# Substitutions in a minibinder against a Nitrospira DUF2846 protein

The target is a DUF2846 domain-containing protein from Nitrospira, possibly a single domain of it.

Target sequence: MKKIWMFRGGLLGALVLGISSCATELPSPVNQDQVTSSLVVGRVITVLTGERSRRYLPQMRFLELEDQDSQQRFQVEIESPDQHFAIDLPSGKYRLNRVQISEGPFMSMANLDMTFSVEAGVITHVGTWRFGVDSPRYGRMVVASVIADHAEAAGARDFLNDQYPTLDRRSIVERLPQPAQMEARLYEVMPYPRYSRYFRRHWW

Starting binder: SIEEELDKIHEKYYKSLKKFFKDNGLPQDSYQEAVMSPEDDEELYDKVEKIREEYSDDLEQFKKDHGLTEGQLFQLMEQ

In silico complex, binder last:
């Protein structure tokens, strides 16, 4: 079903994308306005699950999270095949909207529709998101899966202690995306059109 | 310059893709979202992958010619 982009709040994506492309560093230390926002913590695992179709392994680059009410978009930069992430998000309902995956110089994106809730005043643990990149000879797909067990919860707490040592004693609540698994087709974008800003938007 | 040399590699790849899409009756304006799938046509998929391999070869040679690490190459490409 086609997404309606004519909604006034929904078209702020271009500005958010521009702002998001400037946010390549780790999130600021948590000491933000806790009344209206939550620190969201999770883990991303990227693996090749099919035949390698290129000389490069897949690597998650960016996650795009979209507030379902405001249509505001946030990005999370991923720099390794297995890492935790944290981001301050206003309270609300969010969609993991798109992911960007690189294979060396080649960039691909996938549209996803996995949703989770964020509550102000707590730390929201969204579980571990595993992205199996299947680049078989007959198609290019990503399978997104949510992993949530007791080891993942312990790992998130260890990450928070290491990255945010001044973090106050807030409750950690688990809010896993639904559906817990989905498959999406990868569509390739032009890699690095340095001189054409129209194509840079799809990289992010 | 190093930037001009890299631009020529990108232009060659871009032109090769655009020509491939035109020659095969594929949408030219959809290259941002274009997905070539061998499920649709194995021969076309093999041809476009050859173009992608040539680009990879050009970038590898450029990296070697300028003494760049892979990270430095991709950082330069993201300017």
């Amino acid at each position: 079903m086609k997404k309606i982009w004519m909604f006034r709040g929904g078209l702020l994506g271009a500005l958010v994308l521009g702002i998001s492309s400037c946010a390549t560093e780790l999130p600021s230390p948590v000491n933000q306005d806790q009344v209206t926002s939550s620190l969201v913590v999770g883990r991303v695992i990227t693996v090749l699950t099919g035949e390698r179709s290129r000389r490069y392994l897949p690597q998650m680059r960016f996650l795009e999270l979209e507030d379902q009410d405001s249509q505001q978009r946030f990005q999370v930069e991923i720099e390794s095949p297995d890492q935790h992430f944290a981001i301050d998000l206003p309270s609300g309902k969010y969609r993991l909207n798109r992911v960007q995956i690189s294979e060396g110089p080649f960039m691909s994106m996938a549209n996803l529709d996995m949703t989770f809730s964020v509550e102000a005043g707590v730390i929201t643990h969204v579980g571990t998101w595993r992205f199996g990149v299947d680049s078989p000879r007959y198609g290019r797909m990503v399978v997104a899966s949510v992993i949530a067990d007791h080891a993942e919860a312990a790992g998130a707490r260890d990450f928070l202690n290491d990255q945010y040592p001044t973090l106050d004693r807030r409750s950690i609540v688990e809010r896993l995306p639904q559906p817990a698994q989905m498959e999406a087709r990868l569509y390739e974008v032009m890699p690095y059109p340095r001189y054409s800003r129209y194509f840079r938007r799809h990289w992010w | 310059s190093i930037e001009e040399e890299l631009d020529k590699i990108h232009e060659k790849y871009y032109k090769s893709l655009k020509k491939f899409f035109k020659d095969n009756g594929l949408p030219q304006d959809s290259y941002q979202e274009a997905v070539m799938s061998p499920e649709d046509d194995e021969e076309l998929y093999d041809k476009v992958e050859k173009i992608r391999e040539e680009y990879s070869d050009d970038l590898e040679q450029f990296k070697k010619d300028h003494g760049l690490t892979e990270g430095q190459l991709f950082q330069l490409m993201e300017q």

All structures and binding effects described here are computed predictions rather than measurements.

## Y to W at position 31, S to W at 56, E to V at 78

In the starting binder, Y31 rests against target M190 and F199, S56 meets target R55, and E78 forms a salt bridge with target R61. Substituting two tryptophans and a valine is predicted to impair binding severely. The variant cannot be placed reliably on the target, so added bulk and a lost charge pair remain only possible causes.

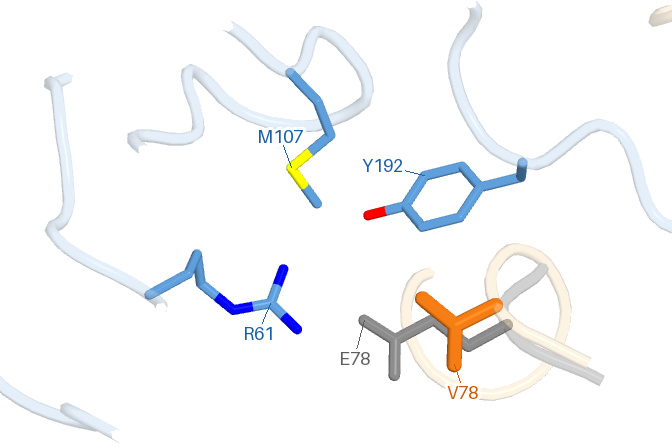
E to V at position 78, with the old side chain gray, the new one orange, and target R61, M107 and Y192 blue. Only one of the repeated predictions is pictured each time, with dashes for its possible hydrogen bonds; the text counts only contacts that most of the models share.

## Y to F at position 14, P to A at 38, Y to F at 45

Binder Y14 touches target M190, P38 lies against target R137 and Y138, and Y45 also meets that arginine. With both hydroxyls and the proline ring removed, the modelled interface improves, and this variant becomes the running best.

F14 reaches target M190 and P191, F45 keeps target R137, and A38 makes no lasting contact. The binder shifts, its Y31 gaining a hydrogen bond to target E188 while its Q32 and M36 meet target Y187 and R185, respectively. This reseating may explain the gain, but no substitution can be credited alone.

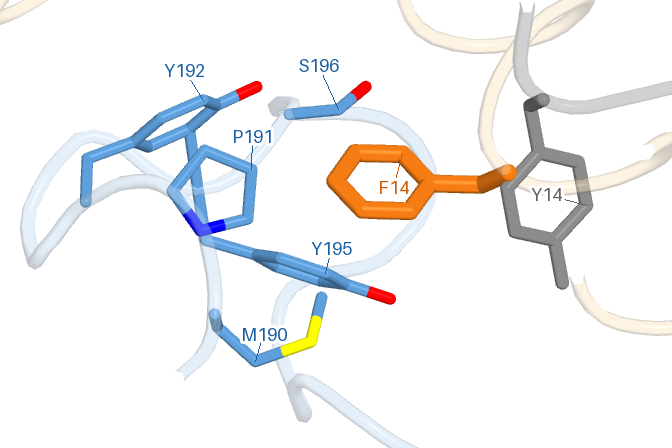
Y to F at position 14, near target M190, P191 and Y195.

## K to E at position 18, Y to F at 31, E to D at 54

Binder K18 and E54 have no stable target partners, whereas Y31, in helix 2, hydrogen-bonds to target E188 and lies along E188, V189 and M190. Predicted affinity decreases sharply with these substitutions. F31 retains only packing against target E188, and the shifted binder loses contacts with target R185 and Y187. The missing hydroxyl is a plausible cause, though the charge reversal at position 18 may contribute.

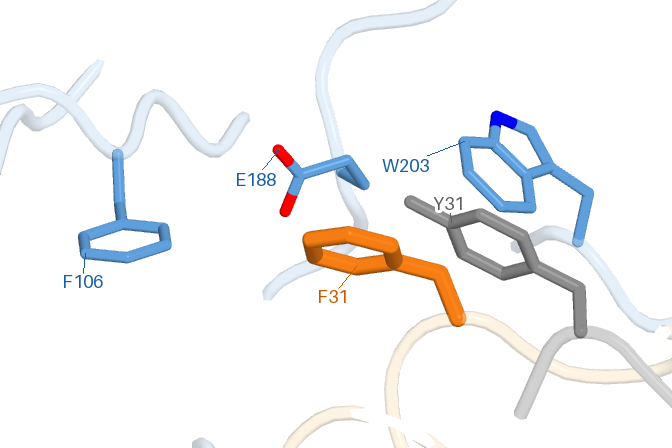
Y to F at position 31, with target F106, E188 and W203.

## E to W at position 3, Y to R at 31, S to Q at 56

Binder E3 has no regular target contact, Y31 bonds to target E188, and S56 sits against target R55. The combination is predicted to be strongly deleterious. The binder adopts a different pose, with Q56 on target P105 and M107 and neither W3 nor R31 engaged. Arginine could in principle pair with target E188, but here seems unable to stand in for the aromatic ring.

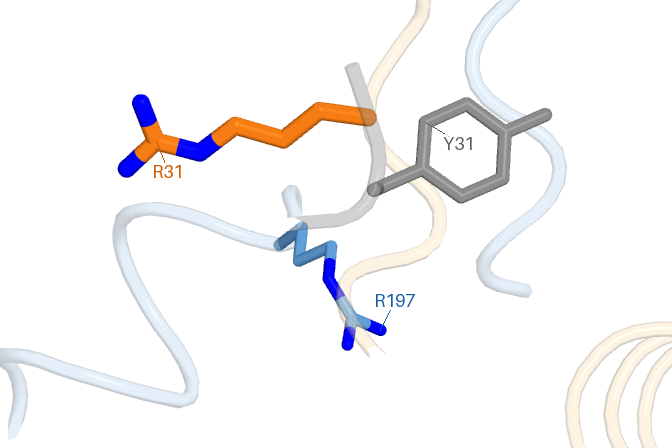
Y to R at position 31, with target R197.

## H to N at position 10

Binder H10, in helix 1, leans on target Y192. Asparagine here is predicted to be roughly neutral and is not carried forward. N10 meets target Y195 and Y198 instead, and binder Y31 picks up target W204. The exchange of aromatic neighbours appears to be an even trade.

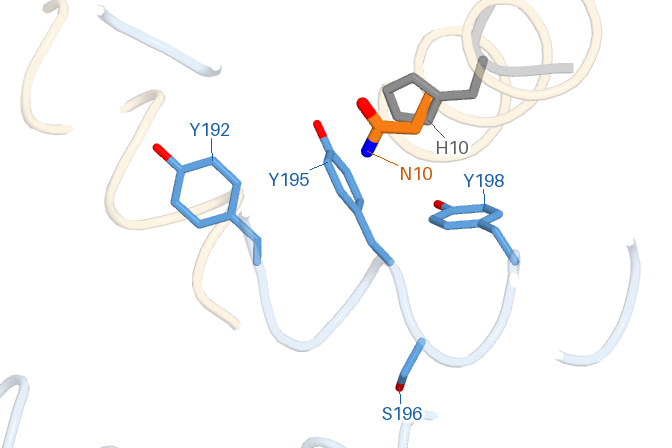
H to N at position 10, among target Y192, Y195 and Y198.

## Y to F at position 31

This substitution removes only the hydroxyl of binder Y31, which bonds to target E188, and keeps the ring that lies against target V189 and M190. It is predicted to diminish binding greatly, and no dependable pose emerges. Because nothing else changes, the result points to the hydroxyl, whose hydrogen bond probably helps to position helix 2.

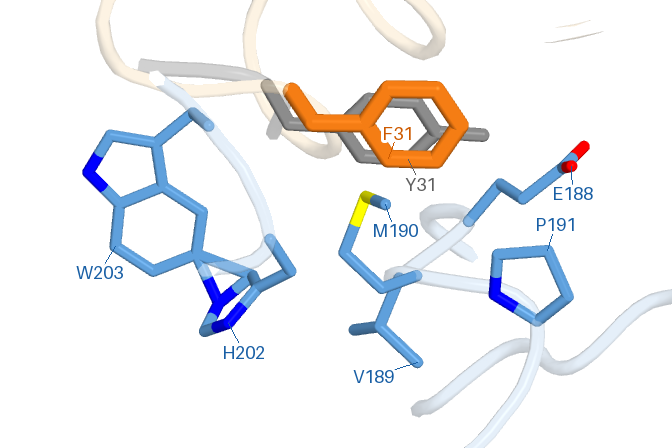
Y to F at position 31, beside target E188, V189 and M190.

## H to N at position 10, Y to F at 31, M to L at 77

Binder H10 contacts target Y192, Y31 bonds to target E188, and M77 only grazes target P105, Y192 and R194. The modelled interface deteriorates badly, leaving the binder's placement uncertain. Phenylalanine at position 31 does the same alone, so it likely suffices as an explanation; the other substitutions do not rescue it.

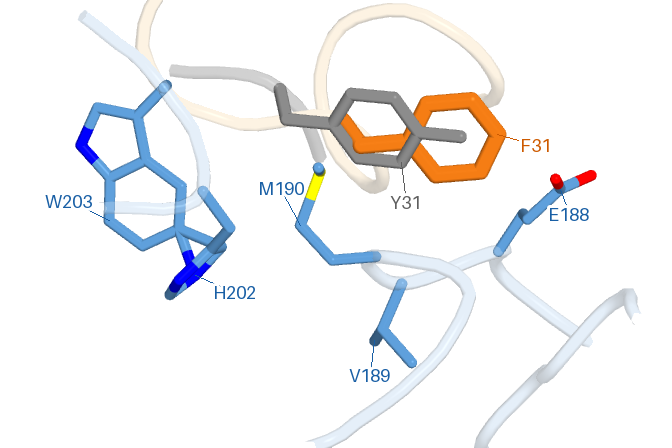
Y to F at position 31, with target E188, M190 and H202.

## E to D at position 3, Y to G at 31, E to W at 60

Binder E3 lacks a steady partner, Y31 spans target E188 to M190, and E60 brushes target R55. Together the substitutions are predicted to impair binding heavily. W60 settles on target R55, but G31 scarcely reaches target W204, and binder Q32 and S56 lose their packing as the pose shifts. Glycine supplies neither ring nor hydroxyl and may also loosen the helix.

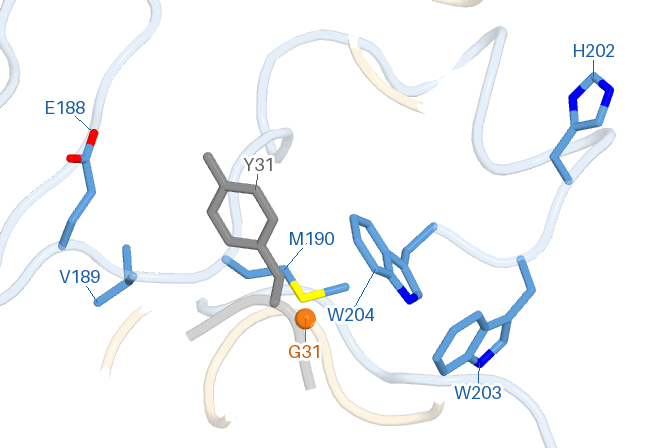
Y to G at position 31, near target E188, M190 and W204.

## V to K at position 48

Binder V48, in helix 3, makes no persistent contact with the target. Lysine in its place is predicted to boost binding, and the variant becomes the running best.

K48 forms a salt bridge with target E188, which binder Y31 and R52 already engage. Its length and positive charge probably suit an acid that valine cannot reach. The pose also shifts: binder E39 gains a backbone-to-backbone hydrogen bond with target G139, Y31 meets target W204, and V35 meets target E188, while Q32 leaves target Y187.

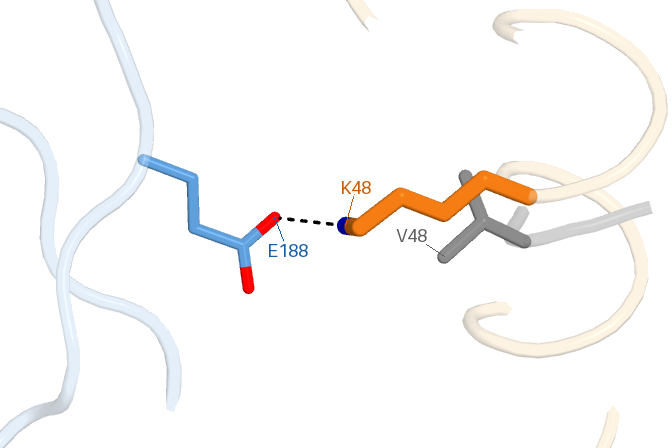
V to K at position 48, with target E188.

## D to F at position 29

Binder D29 lies in a loop and just skims target W204. With phenylalanine there, predicted affinity decreases. F29 touches the tryptophan just as lightly, while binder E39 loses a hydrogen bond to the backbone of target E188 and F45 leaves target P136. The ring apparently finds too little packing to offset these losses.

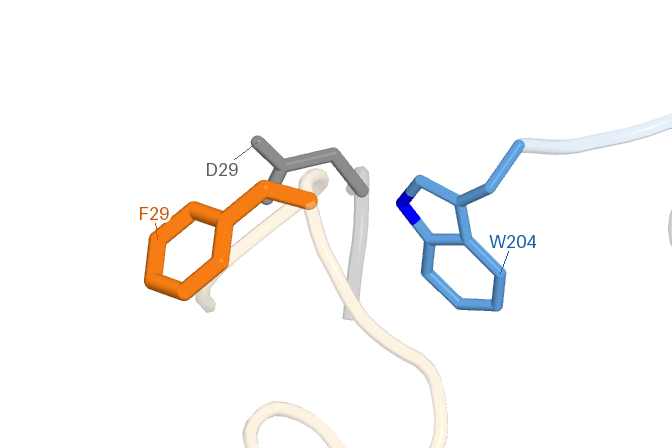
D to F at position 29, with target W204.

## F to Y at position 14, D to L at 41, E to K at 49

Binder F14 rests on target F199, loop residue D41 grazes target Y138, and E49 pairs with target R54. This variant is predicted to be highly deleterious and yields no trustworthy pose. Lysine facing an arginine would turn attraction into repulsion, but that effect cannot be separated from the other substitutions.

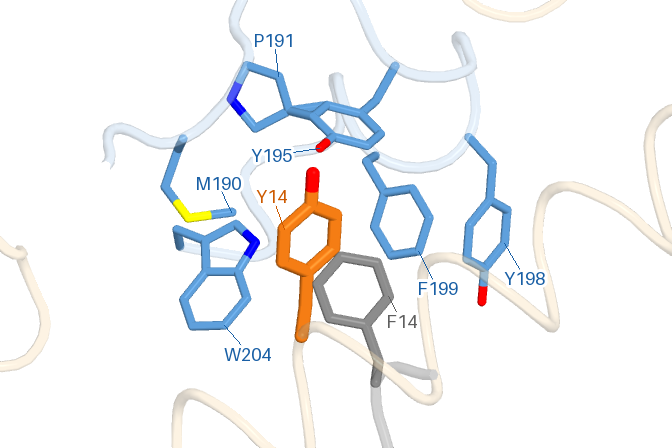
F to Y at position 14, among target M190, Y198 and F199.

## L to F at position 6, Y to L at 55, Q to W at 79

Binder L6 has no stable contact, Y55 covers target P105 and F106, and terminal Q79 brushes target R197. The modelled interface deteriorates. W79 gains target P193 and F6 skims target Y192 and R194, but L55 keeps only target F106, and binder F14 leaves target F199. Leucine may cover the proline and phenylalanine less well than a flat ring, though it is not tested alone.

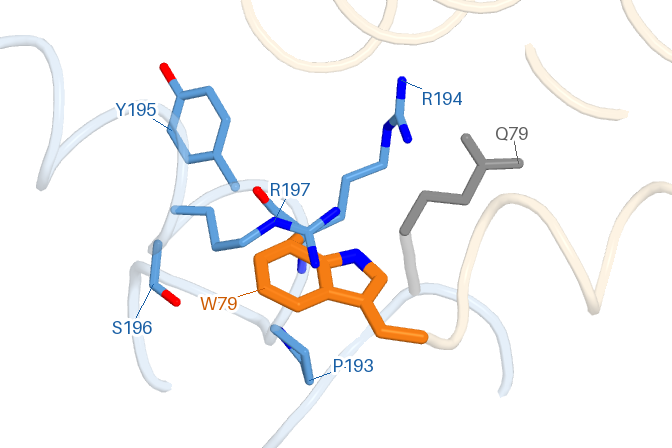
Q to W at position 79, near target P193, R194 and R197.

## D to H at position 57

Binder D57, in helix 3, makes a salt bridge with target R55. Histidine is predicted to diminish binding. H57 hardly contacts the arginine, and binder E39 loses its bond to the backbone of target E188. A mostly uncharged ring is probably a poor replacement for a carboxylate beside this basic loop.

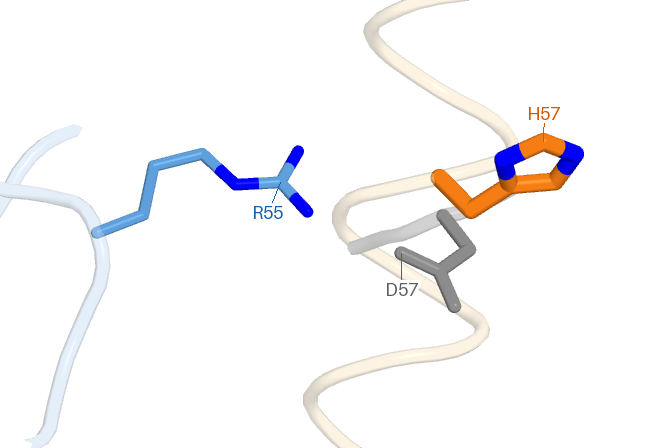
D to H at position 57, with target R55.

## R to H at position 52

Binder R52 bridges to target E188 and lies against target F106 and R54, despite sharing the latter's charge. Changing it to histidine is predicted to be deleterious. H52 hydrogen-bonds to target R54 and keeps F106, but the salt bridge disappears, as does binder Y31's bond to target E188. Holding that glutamate seems to matter more than relieving the repulsion.

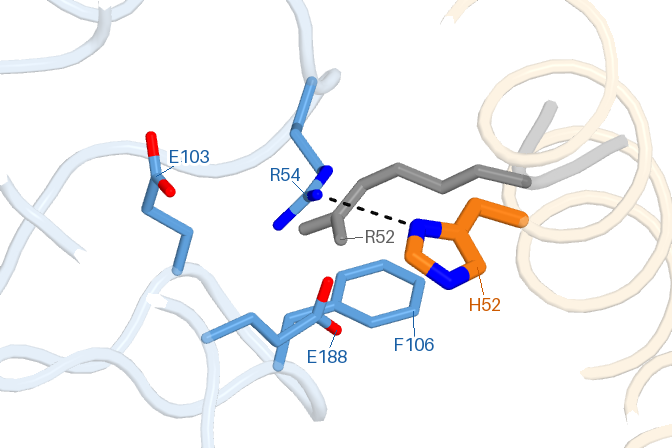
R to H at position 52, among target R54, F106 and E188.

## D to E at position 41

Binder D41, in the loop between helices 2 and 3, makes only glancing contact with target Y138. Glutamate keeps the charge and adds a methylene. Predicted affinity decreases steeply.

E41 still only grazes that tyrosine, but the binder shifts and loses its backbone bond to target G139, along with packing on target Y187 and W204. The local contact does not explain this; aspartate may help to shape the binder's loop.

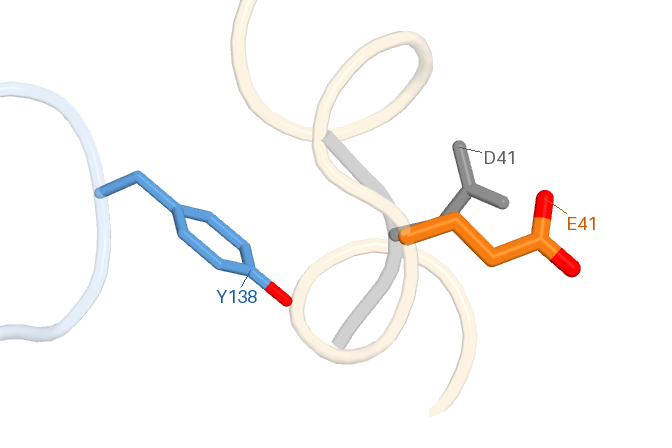
D to E at position 41, with target Y138.

## E to M at position 39, L to W at 59, F to W at 74

Binder E39 bonds to the target backbone at G139 and E188, L59 touches target P105, and F74 fits against target Y56, G104 and P105. These substitutions are predicted to impair binding severely. M39 lies against target G139, R140, R185 and L186 without the hydrogen bonds. W59 adds target Y192, and W74 moves to target M107. Lost polar bonds and crowding around target P105 could both contribute.

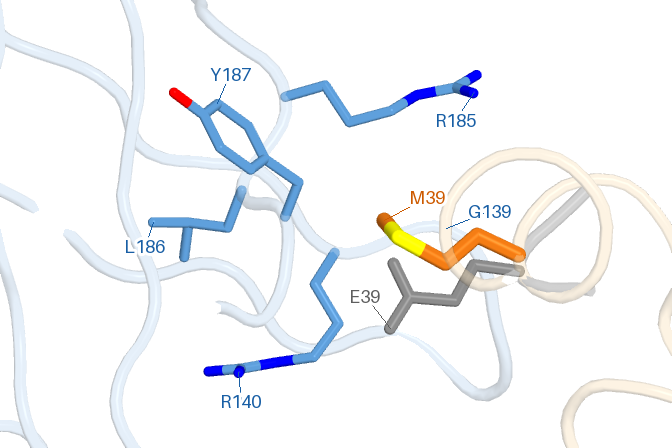
E to M at position 39, near target G139, R140, R185 and L186.

## S to I at position 56

Binder S56 sits against target R55 and hydrogen-bonds to it through the binder's backbone. With isoleucine, the modelled interface deteriorates. I56 touches target R55, Y56 and F106, but that hydrogen bond is gone, as is binder E39's bond to target E188. The branched side chain may disturb the close approach that serine allows.

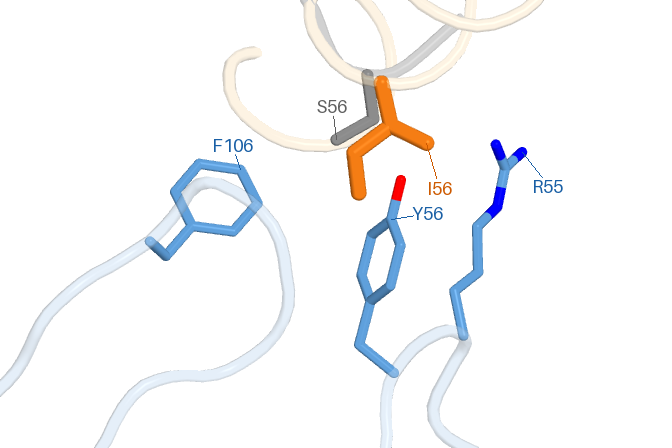
S to I at position 56, beside target R55, Y56 and F106.

## The resulting design and what the target favors

The overall best carries Y to F at positions 14 and 45, P to A at position 38, and V to K at position 48. Its predicted affinity increases greatly over the start, and its interface is modelled with confidence.

Final binder: SIEEELDKIHEKYFKSLKKFFKDNGLPQDSYQEAVMSAEDDEELFDKKEKIREEYSDDLEQFKKDHGLTEGQLFQLMEQ

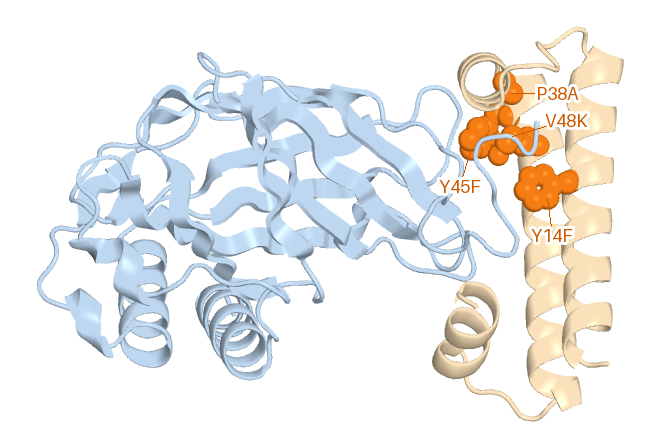
The final complex, with the target pale blue, the binder pale orange, and side chains that differ from the start as orange spheres.

The predictions favor a binder that surrounds target E188 with a tyrosine hydroxyl from position 31 and long, positive side chains from 48 and 52. Acids at binder positions 49 and 57 complement target R54 and R55, although only 57 is tested alone. Binder E39 ties into the target backbone, and its bond to target E188 vanishes in many variants with lower predicted affinity.

Nonpolar contact comes from binder Y55, L59 and F74 around target P105, F45 along target P136 to Y138, and F14 on target F199. The models support these side chains as a set, since none is varied in isolation. They also favor a small serine at binder position 56 and aspartates in the loops at 29 and 41. They disfavor replacing Y31, removing the charged partners of target E188 and R55, and adding hydrophobic bulk at the expense of hydrogen bonds.